# Side-chain swaps in a minibinder against Devosia dihydrofolate reductase

The starting design is a helical minibinder of 70 residues that sits against dihydrofolate reductase from Devosia, mainly through its fourth helix. All structures here are computed, and every effect on binding is judged from those models rather than measured.

Target sequence: MQDLIYHVAMTLDGYIARPDGSAPGFVMTGPHVDAYQRQLGAYAAVVMGRATYEIGYAYGMKPGDLPYGRRPHHVFSRSIDLPEREHLHIERAETLATIDRIKADAKGPIYLCGGGRLAGCLLEHRRIDILRLKLAPITYGSGIRIFEGSDGLGEWDMLGQTNFGNGHMLLEYRRK

Starting design: MKLTKEQVKQLFEAVMKLMKDHSEEDKKKVREAFKKAYNDNESIKEFLRQLRKITGLFFKVLIQILSVFH

Modelled complex:
Amino acid sequence: MQDLIYHVAMTLDGYIARPDGSAPGFVMTGPHVDAYQRQLGAYAAVVMGRATYEIGYAYGMKPGDLPYGRRPHHVFSRSIDLPEREHLHIERAETLATIDRIKADAKGPIYLCGGGRLAGCLLEHRRIDILRLKLAPITYGSGIRIFEGSDGLGEWDMLGQTNFGNGHMLLEYRRK
Amino acid sequence: MKLTKEQVKQLFEAVMKLMKDHSEEDKKKVREAFKKAYNDNESIKEFLRQLRKITGLFFKVLIQILSVFH
Repeated sequence: MQDLIYHVAMTLDGYIARPDGSAPGFVMTGPHVDAYQRQLGAYAAVVMGRATYEIGYAYGMKPGDLPYGRRPHHVFSRSIDLPEREHLHIERAETLATIDRIKADAKGPIYLCGGGRLAGCLLEHRRIDILRLKLAPITYGSGIRIFEGSDGLGEWDMLGQTNFGNGHMLLEYRRK
Repeated sequence: MKLTKEQVKQLFEAVMKLMKDHSEEDKKKVREAFKKAYNDNESIKEFLRQLRKITGLFFKVLIQILSVFH
């Protein structure tokens, strides 16, 4: 079973976006972004919800595109309409069983892109193995949380931290 | 989902760095498209569509954008 890694930018107060889905104040250049881009190369597969996949449409991505290159992309949605493509998998039911199959079949770690509802479901059912938190030096006060709809105590062991020197941190935790 | 003016400036800087070895003609086209995108947020999609046609760097630039969303 390969690790499912939630690798996500977040505010100091636990948000990934404003209520409208925008991400003001997150900085898209610098050593923290360079590190993220390097880490993307290690992922064997990609897992995301519909809303996360559709973010790219605002920026010229077309239905069927593979934003993270030629590796399996699993888009979880009952309703999304996507063309058939090699490496593109639409997952419409049995989320937990599907995640377990993806983890069993993968040849390396799996990138959970988001969003908050899918991540909240997978957190609650103990399917997320590692948190990679790209901590930004901002607060939102309200918005879309990194985990939506989950409840309960989760416990984590720290794997490491990186201070990028620009106010951004990478924090890494493994589930107990 | 809209980028702020500051984020659009950061994106442009990243794109021009990726294009350092591209022709001056291609760089000019990208600068003109950025000028429109900076002044009119609805033009950011057109800027990236032009990048897709001209440079072959679209997915690298898309990943730069996606880094702030996830």

Along binder helix 4, F58 and F59 meet the target's Y59 to P67 stretch, V68 lies against target F26 and M28, and F69 covers target S22, A23, I55 and Y59. The binder's terminal H70 reaches target T52 and C113. From helix 1, Q7 and Q10 hydrogen-bond to the target backbone between A23 and M28. Helix 3 rests on target Y59, and its R52 forms a salt bridge with target D65.

Each step applies swaps to the current lead, meaning the best design so far, initially the starting design.

## Step 1: F58Y+F59K+H70Q

On this prediction, F58Y+F59K+H70Q would leave binding about the same. Binder Y58 adds hydrogen bonds to the backbone of target Y59 and M61, while K59 loses the phenylalanine's contact with target D65 and P67. Binder Q70 trades target T52 and C113 for a backbone bond with A9. Gains and losses may cancel, and the current lead stays.

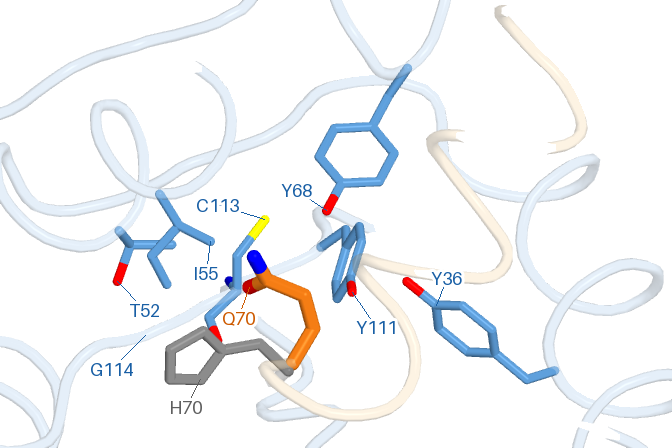
H70Q, with the old side chain in gray, the new one in orange, and target residues including T52, Y68 and C113 in blue. Dashes in these pictures mark polar contacts in a single prediction; the discussion ignores those that don't recur across predictions.

## Step 2: K45A+F59V+F69M

Bearing K45A+F59V+F69M, the binder is predicted to bind less strongly. Binder A45 cannot make the lysine's hydrogen bond to target Y57, and V59 only grazes target P67. Binder M69 keeps target A23 but lets go of S22, I55 and Y59, suggesting that a flexible chain covers this patch less well than a broad ring. The swaps are dropped.

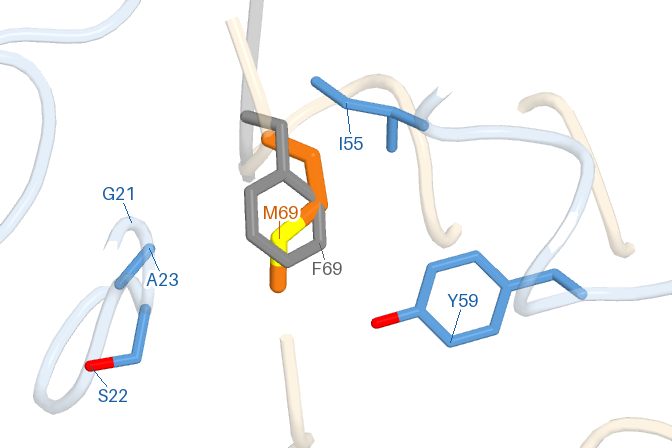
F69M beside target S22, A23, I55 and Y59.

## Step 3: Q64N+S67Q+V68M

Relative to the current lead, Q64N+S67Q+V68M makes a roughly equivalent binder in the model. The shorter binder N64 still bonds to target Q37 but no longer to the M28 backbone. Binder Q67 gains a bond to the backbone of target V27, which binder M68 also touches. The hold on this loop seems merely rearranged, and nothing is carried forward.

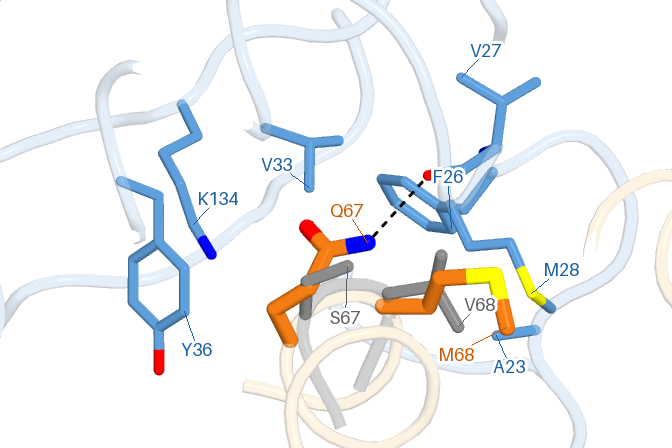
S67Q and V68M with target F26, V27, M28, V33 and Y36.

## Step 4: Q7N+F58L+V68L

In the Q7N+F58L+V68L variant, predicted recognition of the target is far poorer than in the current lead. Binder N7 retains the bond to target F26 but loses A23 and M28, and binder L58 keeps only target G60. Binder L68 adds contact with target V27. Shorter reach at positions 7 and 58 could explain the drop, though no swap is isolated. All are discarded.

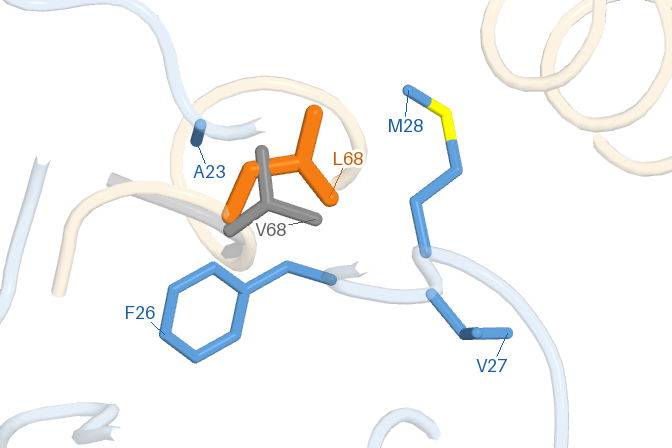
V68L against target A23, F26, V27 and M28.

## Step 5: R52M+L62K+V68L

After R52M+L62K+V68L, the computed affinity is much lower. Binder M52 loses all the arginine's contacts, including the salt bridge. Binder K62 brings a charge beside the nonpolar target M61 and P67, which may be costly. Binder L68 touches the same residues as valine, yet its presence in another large drop makes it a suspect too. The current lead is unchanged.

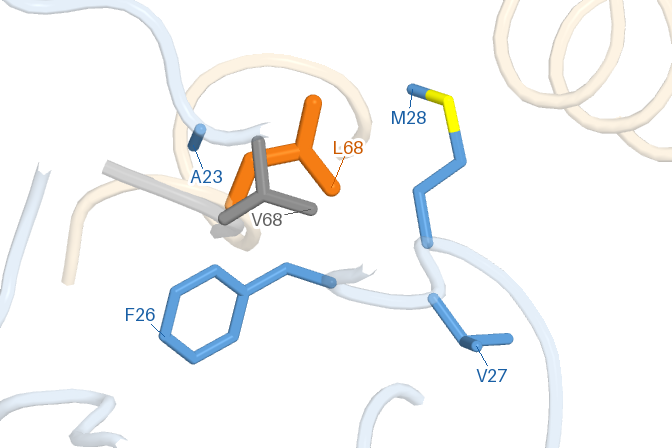
V68L in this variant, near target F26, V27 and M28.

## Step 6: T4L+I44L+I65K

T4L+I44L+I65K is predicted to make binding far weaker. The variant cannot be placed reliably on the target, so its contacts are unknown. In the current lead, which stays, T4 touches target P24, while I44 and I65 both lean on target Y59. Burying a lysine there is a plausible but unconfirmed cause.

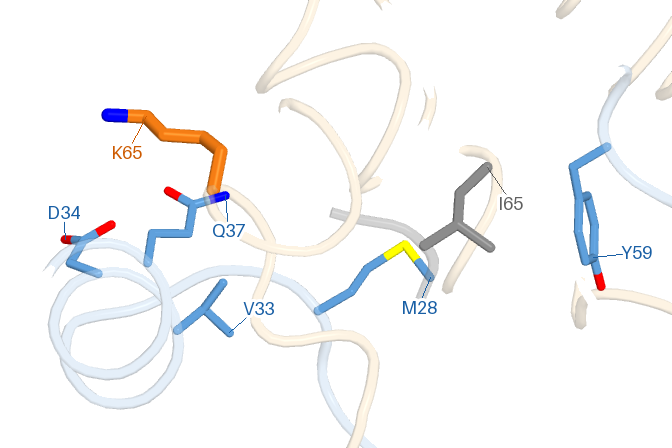
I65K, with the variant laid onto the earlier design's pose, near target M28, Q37 and Y59.

## Step 7: K45P+R52I+F69Y

With K45P+R52I+F69Y, the binder is expected to bind about as strongly as before. Binder P45 and I52 make no lasting contact with the target. Binder Y69 preserves the ring's contacts and adds a hydrogen bond to target Y59. Either that bond compensates, or the contacts of binder K45 and R52 contribute little. The swaps are not kept.

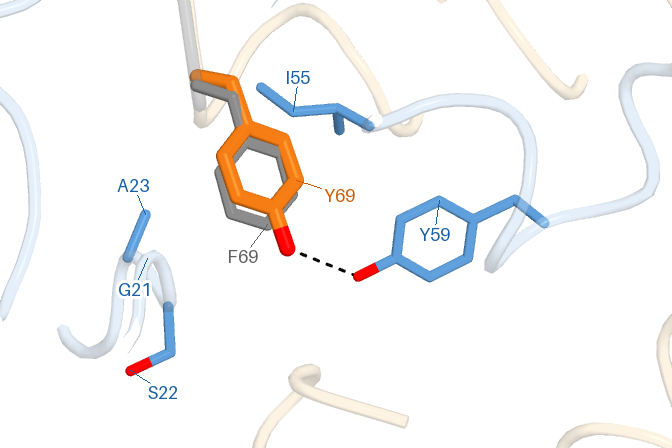
F69Y among target S22, A23, I55 and Y59.

## Step 8: F58W+F59Q+F69L

Compared with the current lead, F58W+F59Q+F69L gives a poorer predicted binder. Binder W58 bonds to the backbone of target Y59, and Q59 replaces ring packing with backbone bonds to target L66 and P67. Binder L69 loses target S22, while binder M1 and L66 come away from target I55. As in step 2, removing the ring at 69 may loosen this region. The variant is set aside.

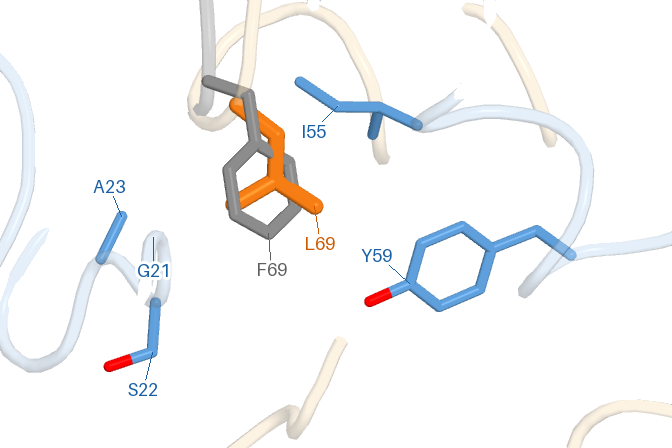
F69L facing target S22, A23, I55 and Y59.

## Step 9: I44V+R52K+L66F

In the I44V+R52K+L66F variant, modelled recognition of the target is improved. Where binder L66 touches only target I55, F66 also spans G56, P67 and Y68. Binder V44 stays on target Y59, and K52 has no stable partner, so the salt bridge is dispensable here. Better filling of a hydrophobic pocket by the ring is the likeliest explanation, although the swaps are not separated. This variant becomes the current lead.

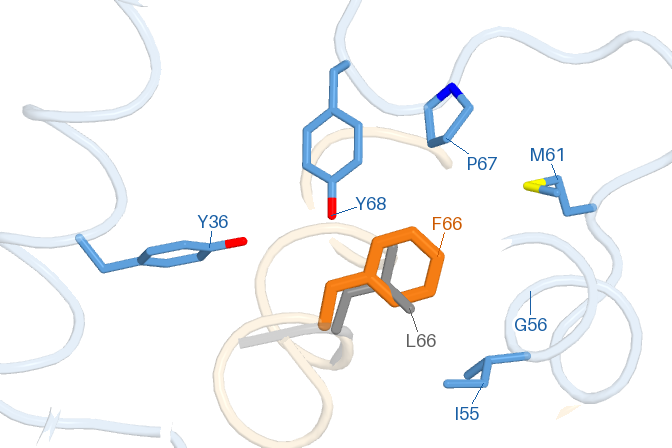
L66F surrounded by target I55, G56, P67 and Y68.

## Step 10: K9L+F58Y+V68I

After K9L+F58Y+V68I, the predicted affinity is higher. Binder Y58 hydrogen-bonds to the backbone of target Y59, G60 and M61, where phenylalanine only rests against them. Binder I68 keeps target F26 and M28 and extends to A23. Binder position 9 stays off the interface. The added hydroxyl and a larger, still beta-branched side chain may both help, though F58Y brings no net gain with its partners in step 1. All three swaps join the current lead.

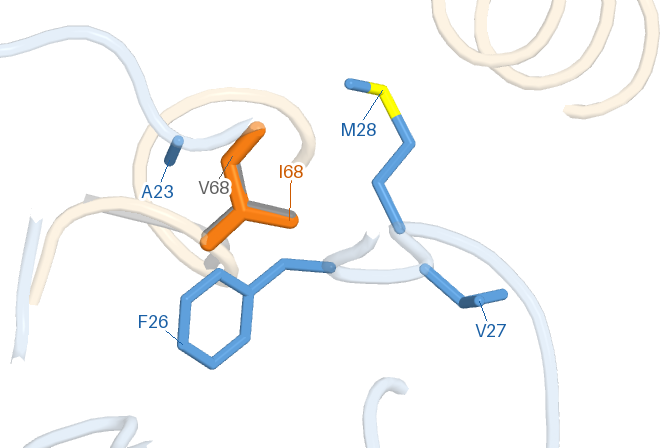
V68I next to target A23, F26 and M28.

## Step 11: F59Q+I63L+I65V

On this prediction, F59Q+I63L+I65V would weaken binding. Binder Q59 exchanges packing against target D65 and P67 for a bond to the P67 backbone. Binder L63 gains target L40 and V65 gains target M28, but binder F66 loses target I55 and I68 loses target A23. Helix 4 may sit less snugly as a result. The step 10 design remains the current lead.

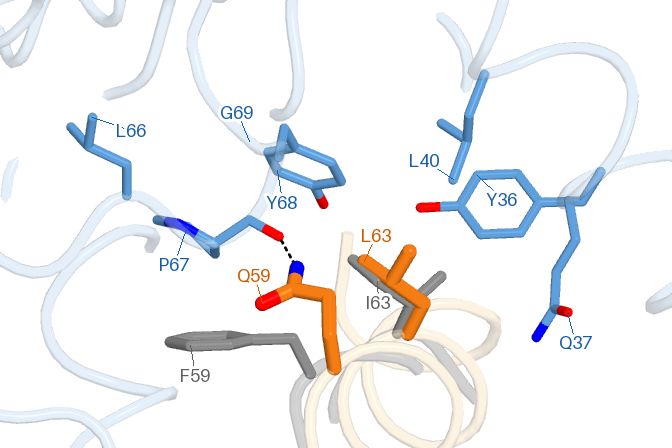
I63L and F59Q near target L40, P67 and Y68.

## Step 12: L18H+L48F+F59Q

Carrying L18H+L48F+F59Q, the binder is computed to hold the target less strongly. Binder position 18 stays outside the interface, and Q59 again bonds to target P67 in place of the ring's packing. Binder F48 remains on target Y59, but K45 loses its contacts with target Y57, Y59 and G60, perhaps crowded by the larger neighbour. None of the swaps is retained.

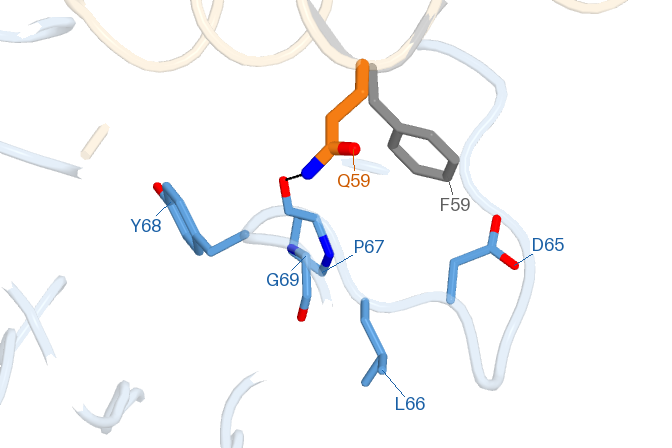
F59Q alongside target D65, L66 and P67.

## Step 13: L48I+F59Y+L62K

Relative to the current lead, L48I+F59Y+L62K makes a much poorer binder in the model. Binder I48 still meets target Y59, but the new tyrosine at binder position 59 only brushes target P67, Y68 and R71. Binder K62 keeps target M61 and gains a backbone bond to P67. This echoes step 5 and suggests that a hydrogen bond does not repay stripping water from the lysine's charge. The current lead stands.

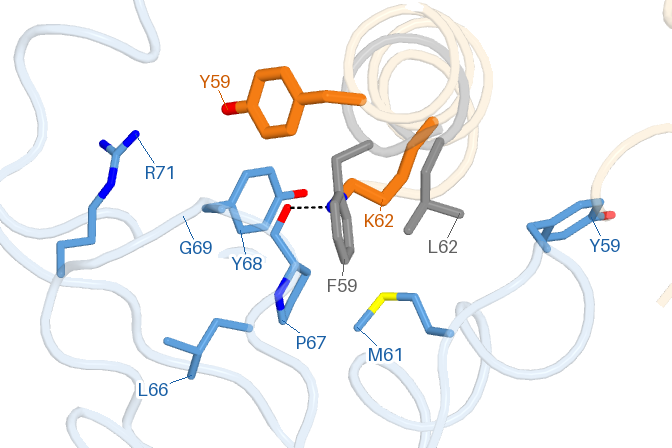
L62K and F59Y with target M61, P67, Y68 and R71.

## Step 14: F66L+F69I+H70Q

In the F66L+F69I+H70Q variant, recognition of the target is predicted to be poorer. Binder L66 and I69 each keep only target I55. In the current lead, H70 touches target T52 and C113 and bonds to A9, Y68 and K134, whereas Q70 meets only target I16. Removing these rings together probably leaves the site underfilled, and the swaps are dropped.

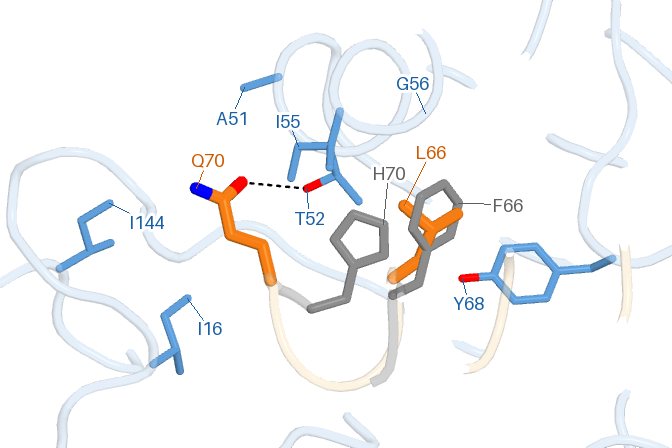
H70Q and F66L, with the old binder laid onto the new pose, near target I16, T52, I55 and Y68.

## Step 15: L48F+Q64G+F66Y

After L48F+Q64G+F66Y, the expected affinity is far lower. Binder G64 gives up the hydrogen bonds to target M28 and Q37, and glycine also tends to destabilize helices. Binder Y66 keeps the ring's contacts and adds backbone bonds to target Y53 and G56, while F48 stays on target Y59. The lost glutamine is an appealing explanation, but either larger side chain could contribute. The variant is not adopted.

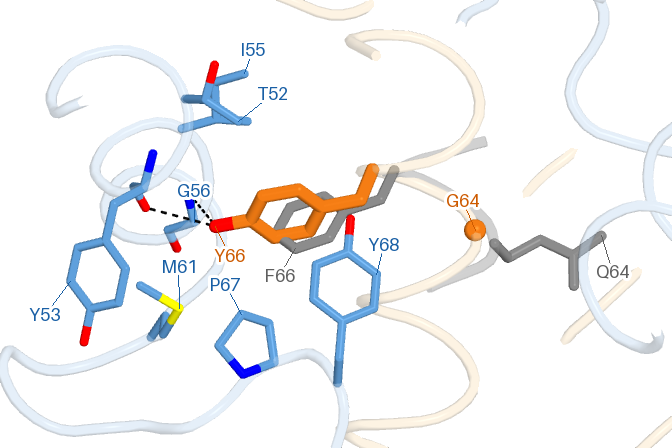
F66Y and Q64G, shown with target Y53, I55, G56, P67 and Y68.

## Step 16: L3V+Q7Y+H70I

By this prediction, L3V+Q7Y+H70I would make binding much weaker. Binder V3 loses target M28. Binder Y7 lies against target M28 and Y59 without the glutamine's backbone bonds to A23 and F26. Binder I70 keeps target T52 and C113 but none of the hydrogen bonds made by H70. Nonpolar contact seems a poor substitute for these polar anchors, and the current lead stays.

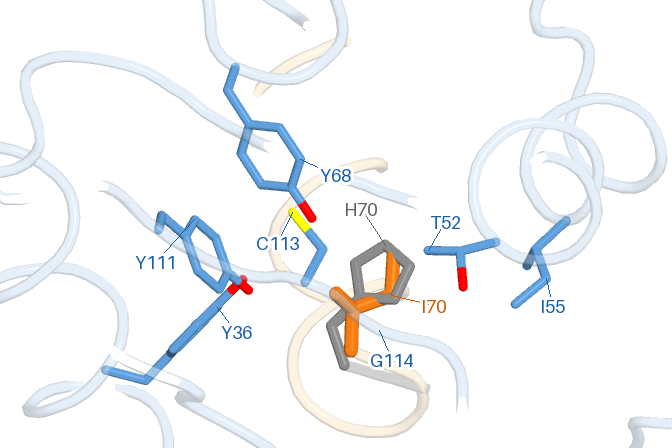
H70I amid target T52, Y68 and C113.

## The final design

The best design overall comes from step 10. It carries K9L+I44V+R52K+F58Y+L66F+V68I, has a confidently modelled interface, and is predicted to bind better than the start.

Final sequence: MKLTKEQVLQLFEAVMKLMKDHSEEDKKKVREAFKKAYNDNESVKEFLRQLKKITGLYFKVLIQIFSIFH

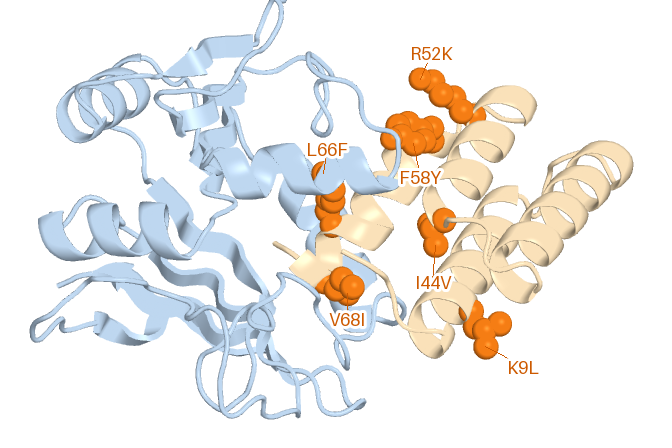
The whole final complex, with the target in pale blue, the binder in pale orange, and side chains that differ from the start as orange spheres.

## What this target wants from a binder

The predictions favor an interface carried by helix 4, with rings on the target's nonpolar patches: F66 between target I55 and Y68, phenylalanine or perhaps tyrosine at 69 against target A23 and Y59, and F59 over target P67. They also favor aliphatic side chains, with binder L62 on target M61, I65 on target Y59, and I68 on target F26 and M28.

Around this core, the preferred polar groups mostly address the target's backbone. These are glutamine at binder positions 7 and 64, tyrosine at 58 and histidine at 70. The salt bridge from binder position 52 appears unnecessary.

The predictions disfavor lysine at binder position 62 or 65, non-aromatic residues at 69, leucine at 68, glutamine at 59, glycine at 64, and the replacements tried for Q7 and L48. Because every swap comes with others, each of these preferences is an inference from the combinations tested.